Interviewer: The target is a bacterial TNase-like domain-containing protein: MNKRWPLAVLATLLLILPAHTHAKKQYGIATVSKVTSIYDADTFRVNIDGWPAIVGQHVPVRVKGVDAPEIRGKCKTEKHLARVAKQFTVEQLRTAKEIRLTNIERGKYFRLLADVEIDGQLLADKLIKAGIARPYQGGKRETWCY

The starting antibody Fv has heavy (HC) and light (LC) chains, each numbered sequentially: VH: QVQLQESGPGLVKPSETLSLTCTVSGFSVTSYNNHWVRQAPGKGLEWLGVIAYNGKTDYNTPFTSRLTISVDTSKNQFSLKLSSVTAADTAVYYCARFKDPLFDHWGQGTLVTVSS VL: EIVLTQSPDFQSVTPKEKVTITCRASQSVLAVLHWYQQKPDQSPKLLIKHAILLQSGIPSRFSGSGSGTDFTLTINSLEAEDAATYYCQQSFSDPFTFGQGTKLEIK

Predicted starting complex, target first:
């Protein structure tokens, strides 16, 4: 009985999949049951009663498509605009009859990245139309301090 | 140089459609929200509507049935059509760009008279 | 619709005087209220954005204040070139609305 030791052939299956196979996964639509906290104009937490409780409570949400001024911005102009923008988001969410998350993606730090619909209109579009945020699709952000 | 310029007929007959074009230069018509505002002689400013950077439109309530705002990206233009006009629609019509955070550039305005 | 009511409708003023124009909203617009100047036969020009922020290139004699429903435009030392009609405008809620205007003339 011959015992053979096969050579350790490193079958290097080079699955060099280019990073461009990274597809943005979307997780459908969710109706917000309650807004539980608002951190700034484009970031807040919600309850989604239609989801299992372990994942549907105090869910962090980032609004897609906007660049909002930072509350800790470099200048008085940015700080003022950031406070106005946060107040605007508070008012929109507080007075909404229906809030829906659509085109939901998993964002950084386990946040939902979503289009936020308030009574059928995008919060991003409302912020931009009001002049308190900018369209943003990634890339370099313009200063708020001119 | 950022510029907006209105063009179109200065006289429109009652019941017809008022049609204006705003030609923009120094920016792409799809990069900003673009608005129409009018001013009747001796009166204040009245917002008519907007075509957003993403092509969505929104119109002032009295005009929702008569007003259409559209964009032509190949000509770098946006346009206004107001149907069924009356003498009450006689005004100077302005196009304006919305950027950081408001109407930072306006056209020079064009007077449109609705008269038989 | 949010109605903006300006006061006064008209004011005749002496150069170097302080001028105050008010704008009252029918409901809160937070600080999403803006001020424009319009000279005869010219298009409007932005002065103040978001209640208090002076637009680039506008003289420092112009200032804005207020939030909620009550807003003020101030010209601290009026100059002859400031003779114009002034409008407040809100972009808080659709439709955008303008105040009826305040006409300033120089004595």
């Amino acid at each position: 009985m011959n015992k053979r030791w096969p050579l350790a052939v490193l079958a290097t299956l080079l699955l060099i999949l280019p990073a461009h196979t990274h597809a943005k996964k979307q997780y459908g639509i969710a109706t917000v049951s309650k807004v539980t906290s608002i951190y700034d104009a484009d970031t807040f937490r919600v309850n989604i009663d239609g989801w299992p409780a372990i994942v549907g409570q105090h869910v962090p949400v980032r609004v897609k498509g906007v660049d909002a001024p930072e509350i800790r911005g470099k200048c008085k102009t940015e700080k003022h605009l950031a406070r106005v923008a946060k107040q605007f988001t508070v008012e929109q969410l507080r007075t909404a009859k229906e809030i829906r998350l659509t085109n939901i993606e998993r964002g950084k730090y386990f946040r939902l990245l979503a289009d936020v619909e308030i009574d059928g209109q995008l919060l991003a579009d409302k912020l931009i139309k009001a002049g308190i945020a900018r369209p943003y699709q990634g890339g370099k952000r313009e200063t708020w301090c001119y | 140089q950022v510029q907006l310029q209105e063009s179109g007929p200065g006289l429109v007959k009652p019941s017809e459609t008022l049609s204006l074009t705003c030609t923009v230069s120094g920016f792409s018509v799809t990069s900003y929200n673009n608005h129409w505002v009018r001013q009747a002689p001796g009166k204040g400013l009245e917002w008519l509507g907007v075509i957003a950077y993403n092509g969505k439109t929104d119109y002032n309530t009295p005009f929702t049935s008569r007003l259409t705002i559209s964009v032509d990206t190949s000509k770098n233009q946006f346009s206004l059509k107001l149907s069924s006009v009356t003498a009450a629609d006689t005004a100077v019509y302005y196009c304006a760009r919305f950027k950081d955070p408001l109407f930072d550039h306006w056209g020079q305005g064009t007077l449109v008279t609705v008269s038989s | 619709e949010i109605v903006l009511t300006q006061s006064p409708d008209f004011q005749s003023v002496t150069p170097k005087e302080k001028v105050t124009i008010t704008c009252r909203a029918s409901q809160s617009v937070l600080a999403v209220l803006h001020w424009y100047q319009q000279k005869p036969d010219q298009s409007p020009k932005l002065l103040i954005k978001h209640a208090i922020l002076l637009q680039s290139g506008i003289p420092s004699r112009f200032s804005g204040s207020g939030s909620g429903t009550d807003f003020t435009l101030t010209i601290n030392s009026l100059e002859a070139e400031d003779a114009a009609t002034y409008y407040c405008q809100q972009s808080f809620s659709d439709p955008f609305t303008f105040g009826q205007g305040t006409k300033l003339e120089i004595k």

Designer: All structures and binding changes here are computed predictions, not measurements.

Interviewer: The first mutant combines HC Y53R, HC D100G and LC L30I. On the target, HC Tyr53 meets Asp125, Ile128 and Pro135, HC Asp100 pairs with Arg134, and LC Leu30 touches Gln87 and Phe88. What happens to affinity?

Designer: Predicted affinity falls, so the start stays. LC Ile30 preserves the packing, but the Arg134 salt bridge, the Ile128 contact and the hydrogen bonds from HC Tyr53 and HC Asn54 to Asp125 disappear. That suggests the HC changes are responsible, though neither is isolated.

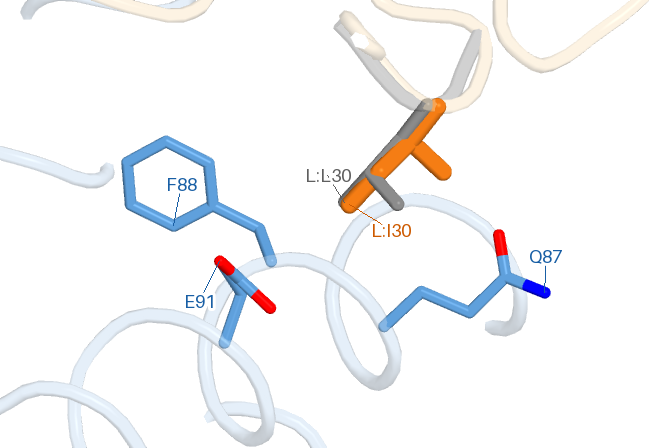
LC L30I is shown with the old side chain gray, the new one orange, and target Gln87, Phe88 and Glu91 blue. Throughout, dashed lines are the polar contacts of just the one model drawn; the description keeps to bonds found in a majority of the models.

Interviewer: Take HC P101G, LC V32I and LC S91R. The proline rests on target Gly131, the valine grazes Val84 and Ala130, and the serine hydrogen-bonds to Ala130's backbone. Keep, cut, or indifferent?

Designer: Keep; modelled binding improves, and all three carry forward. LC Ile32 packs against target Val84, Phe88 and Ala130. Its extra carbon may fill that hydrophobic patch well enough to offset lost hydrogen bonds to Ala130 and Asp125, but no change earns sole credit.

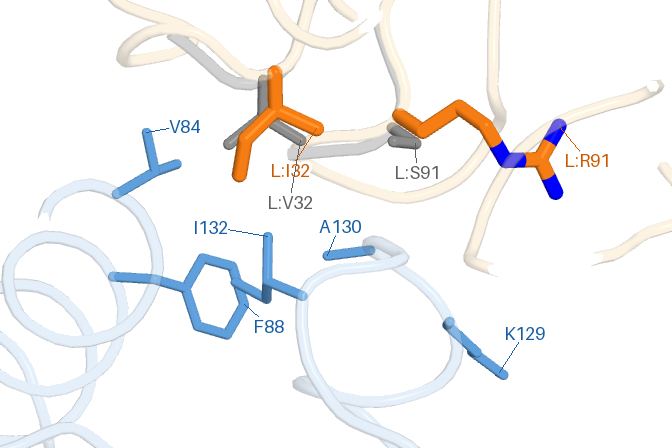
LC V32I and S91R are shown with target Val84, Phe88, Lys129, Ala130 and Ile132.

Interviewer: LC I32M alters that packing, alongside LC H50T and LC F96E. The histidine contacts target His80, Leu81 and Gly131, and the phenylalanine lies against Lys129. Would these be worth keeping?

Designer: No, predicted binding declines. LC Met32 trades target Val84 for Ile132, LC Thr50 loses Leu81 and the Gly131 hydrogen bond, and LC Glu96 finds no steady partner. Lost packing probably outweighs the contacts gained elsewhere.

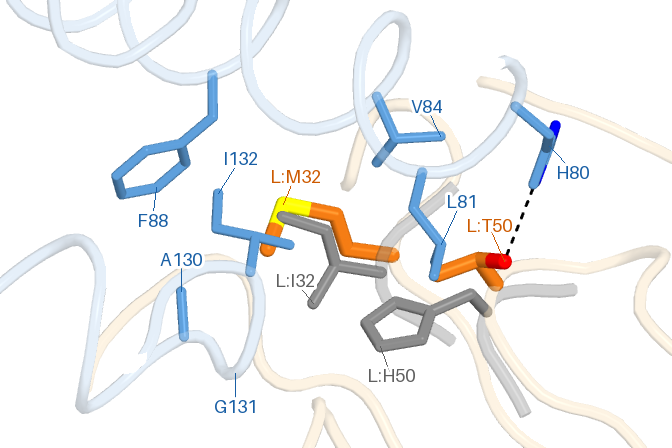
LC I32M and H50T appear with target His80, Leu81, Val84, Phe88, Ala130, Gly131 and Ile132.

Interviewer: Suppose a mutant has LC I32T at that hydrophobic patch, plus LC I52L, where isoleucine touches target His80. Would it beat the best design so far?

Designer: Probably not; it is predicted to fall far short. LC Leu52 still meets His80, while LC Thr32 only skims the patch and loses Phe88. A smaller, polar side chain seems poorly suited there, though the leucine may contribute.

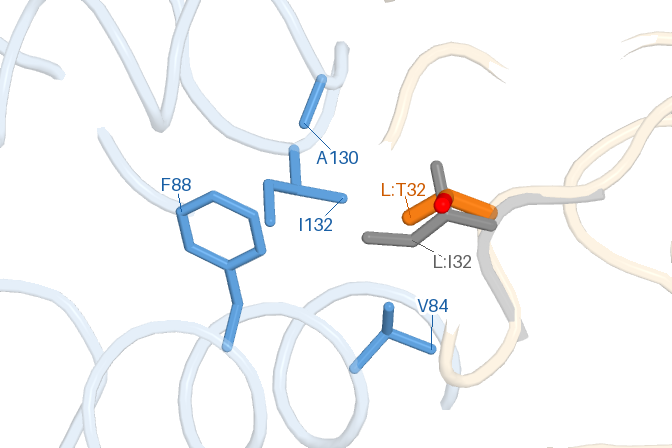
LC I32T is drawn with target Val84, Phe88, Ala130 and Ile132.

Interviewer: HC D100Y replaces the salt-bridge partner of target Arg134, and LC H50Q replaces the histidine bonded to Gly131's backbone. How does affinity respond?

Designer: It falls in the prediction. HC Tyr100 leans on target Arg134 and hydrogen-bonds to Glu142, but cannot pair charges. LC Gln50 retains His80 and Leu81 but misses Gly131. Either loss could matter.

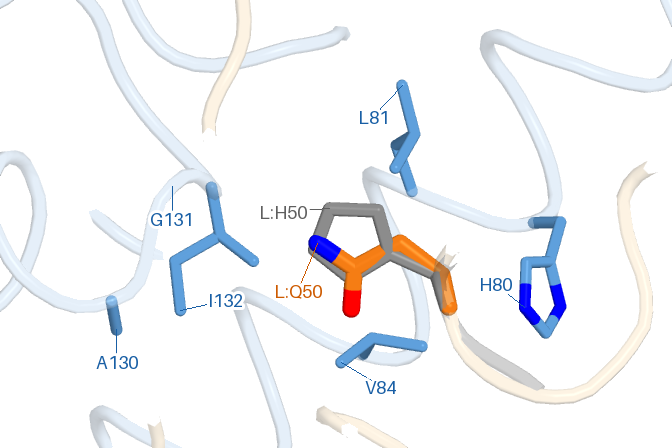
LC H50Q appears with target His80, Leu81, Val84, Ala130, Gly131 and Ile132.

Interviewer: Give me a call on HC D58Q, where aspartate forms a salt bridge with target Lys129.

Designer: Indifferent; computed binding is about flat, and aspartate stays. Glutamine hydrogen-bonds to the same lysine, so a neutral polar partner apparently suffices.

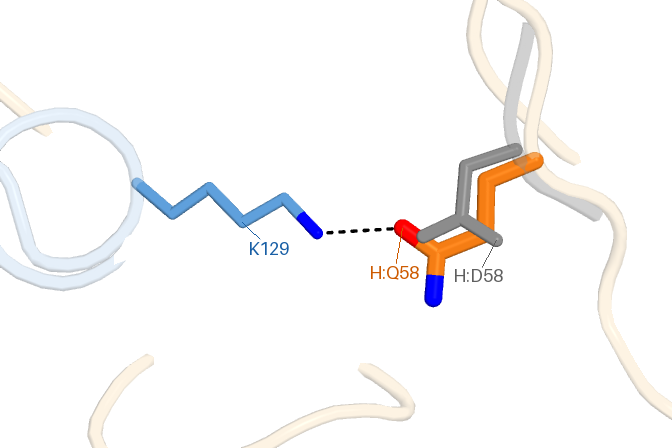
HC D58Q is shown with target Lys129.

Interviewer: LC Leu53 lies against target Thr77, His80 and Leu81. If LC L53N were adopted, would it be worth keeping?

Designer: No, binding is expected to decline. Asparagine holds only Thr77. This change stands alone, and it suggests that this helical surface prefers leucine's hydrophobic bulk to a polar amide.

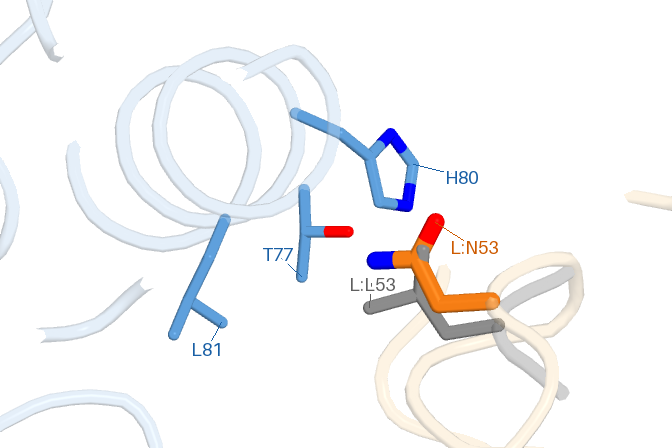
LC L53N is drawn with target Thr77, His80 and Leu81.

Interviewer: HC G101W and LC R91W replace residues that only brush target Lys129 and Ala130, plus Gly131 for the glycine. Would this mutant beat the best design so far?

Designer: Probably not; its predicted binding is far worse. No reliable bound arrangement emerges, so its contacts are unknown. Two bulky rings facing the same stretch of target may simply not fit.

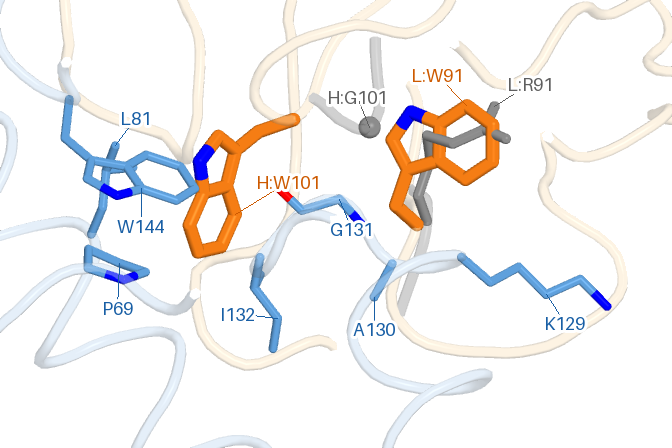
HC G101W and LC R91W appear with target Pro69, Leu81, Lys129, Ala130, Gly131, Ile132 and Trp144.

Interviewer: Consider HC D58A, LC L53Q and LC D94N. Both aspartates pair with target Lys129, and the leucine covers Thr77, His80 and Leu81. What happens to affinity?

Designer: Predicted affinity falls sharply, and the binder's placement is again uncertain. Removing both charges around the lysine while making the leucine site polar plausibly weakens two regions at once.

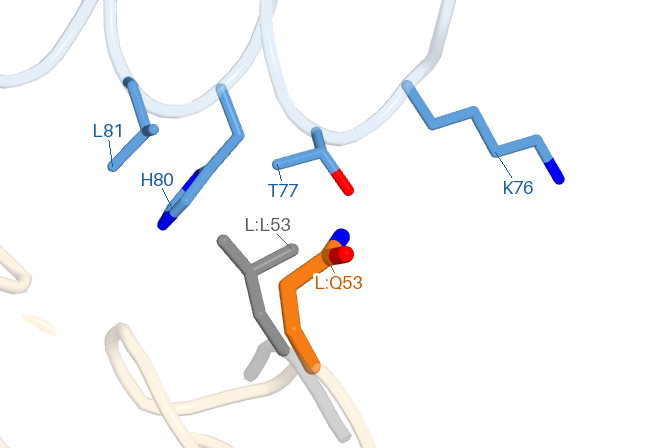
LC L53Q, overlaid on the earlier design's pose, is shown with target Lys76, Thr77, His80 and Leu81.

Interviewer: HC D100P, LC I52H and LC F92L replace partners of target Arg134, His80 and Phe88, respectively. Keep, cut, or indifferent?

Designer: Indifferent; modelled binding barely moves, so none carries forward. Both LC replacements keep their partners. HC Pro100 nestles against target Gly131, Ala133, Arg134 and Trp144, with a backbone hydrogen bond to Arg134. These contacts, and new hydrogen bonds from HC Tyr32 and HC Tyr53, may compensate for the missing salt bridge.

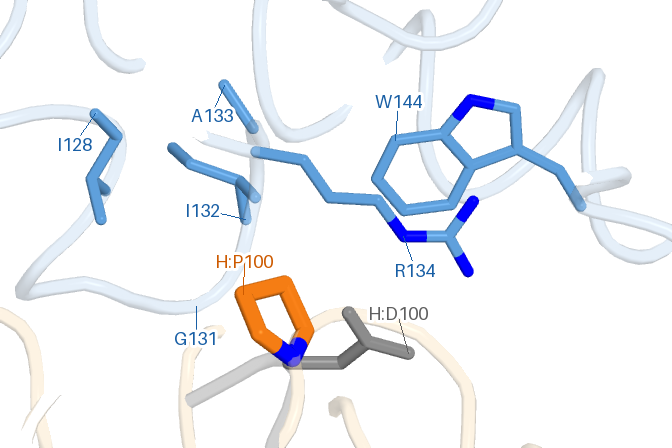
HC D100P appears with target Ile128, Gly131, Ile132, Ala133, Arg134 and Trp144.

Interviewer: HC Leu102 makes no consistent contact with the target. Would HC L102G be worth adopting?

Designer: Yes, predicted binding improves, and it carries forward. Glycine has no steady contact either, but HC Tyr53 regains target Ile128, HC Lys56 pairs with Asp125, and HC Phe98 meets Gly131. The effect looks indirect: removing the side chain may let the CDR-H3 loop settle better.

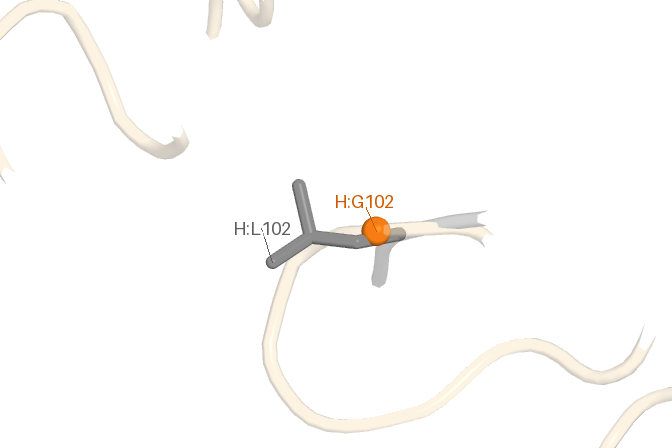
HC L102G is shown with no target residue near enough to draw.

Interviewer: HC K99A replaces a lysine grazing target Tyr146, and LC R91S an arginine grazing Lys129 and Ala130. If built, would this mutant beat the best design so far?

Designer: Most likely, yes, according to the prediction, so both stay. The restored LC Ser91 packs against target Ala130 and hydrogen-bonds to its backbone. HC Gly101 bonds backbone to backbone with Gly131, and HC Asp100 reaches Trp144. Smaller side chains may allow a closer fit, though their contributions cannot be separated.

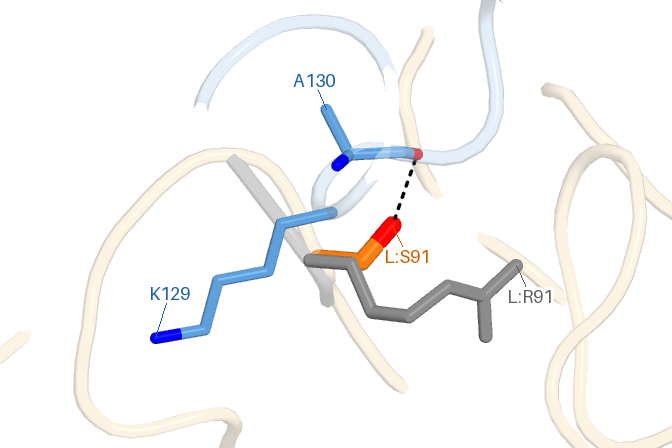
LC R91S is drawn with target Lys129 and Ala130.

Interviewer: HC D58E lengthens the acid paired with target Lys129, and LC S91A removes the hydroxyl from the serine bonded to Ala130. What does affinity do?

Designer: It is predicted to hold about steady, and neither change is kept. Both new residues only graze their partners, and LC Ile32 loses Ala130. The contacts don't explain why this costs so little.

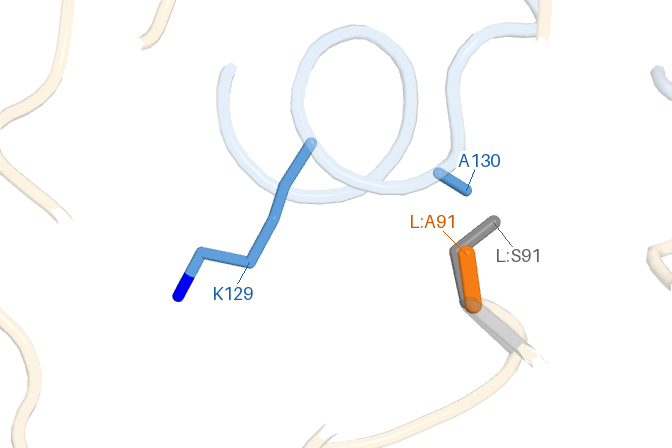
LC S91A appears with target Lys129 and Ala130.

Interviewer: What's your call on HC D100R, LC I32M and LC I52S? The aspartate meets target Arg134 and Trp144, LC Ile32 covers Val84, Phe88 and Ala130, and LC Ile52 touches His80.

Designer: Cut; computed binding worsens greatly. LC Met32 keeps the packing, but HC Arg100, despite new contacts, puts positive charge beside target Arg134. LC Ser52 hardly reaches His80, and LC His50 and LC Ser91 lose their hydrogen bonds to Gly131 and Ala130. Charge repulsion is a likely contributor.

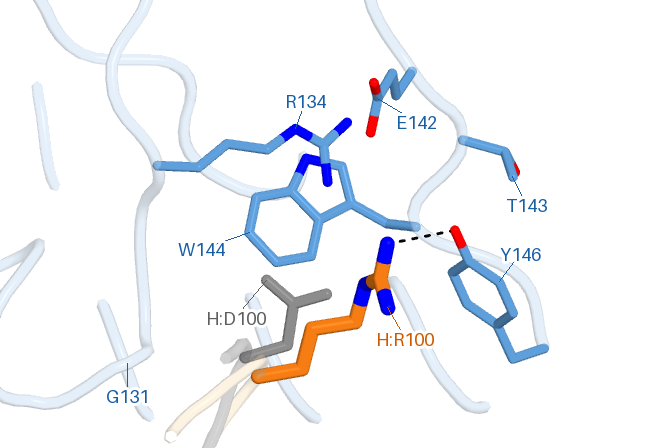
HC D100R is shown with target Gly131, Arg134, Glu142, Thr143, Trp144 and Tyr146.

Interviewer: Which design ranks best overall?

Designer: The one carrying HC K99A, HC P101G, HC L102G and LC V32I. It has a confidently modelled interface and is predicted to bind far better than the start: VH: QVQLQESGPGLVKPSETLSLTCTVSGFSVTSYNNHWVRQAPGKGLEWLGVIAYNGKTDYNTPFTSRLTISVDTSKNQFSLKLSSVTAADTAVYYCARFADGGFDHWGQGTLVTVSS VL: EIVLTQSPDFQSVTPKEKVTITCRASQSVLAILHWYQQKPDQSPKLLIKHAILLQSGIPSRFSGSGSGTDFTLTINSLEAEDAATYYCQQSFSDPFTFGQGTKLEIK

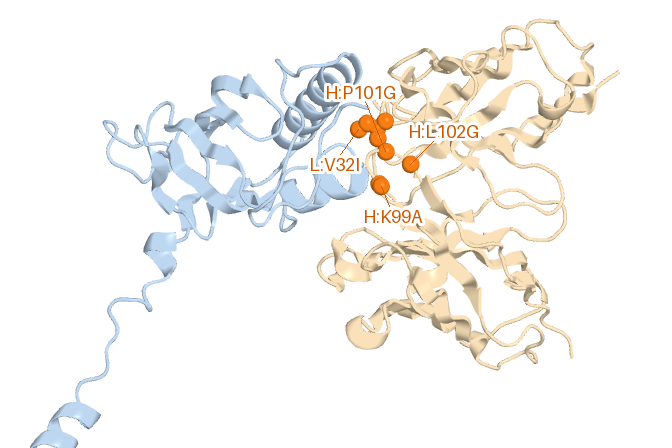
The final complex shows the target pale blue, the binder pale orange, and side chains differing from the start as orange spheres.

Interviewer: What does this target want from a binder?

Designer: The predictions favor hydrophobic cover along the target helix from Thr77 to Phe88, especially from LC Leu53 and probably LC Ile32, supported by LC Leu30, LC Ile52 and LC Phe92. LC His50 links that helix to target Gly131.

They also favor complementary polar partners: HC Tyr53, HC Asn54 and HC Lys56 for target Asp125; HC Asp58 and LC Asp94 for Lys129, with LC Phe96 packed alongside; and HC Asp100 for Arg134. Glutamine is tolerated at HC 58, as is proline at HC 100 in one combination.

Finally, they favor small residues at HC 99, 101 and 102 and LC 91, apparently allowing a close approach to target Ala130 and Gly131. They disfavor polar replacements at LC 53 and, judging from combined changes, threonine at LC 32, paired bulky rings at HC 101 and LC 91, losing both acids around Lys129, and positive charge beside Arg134.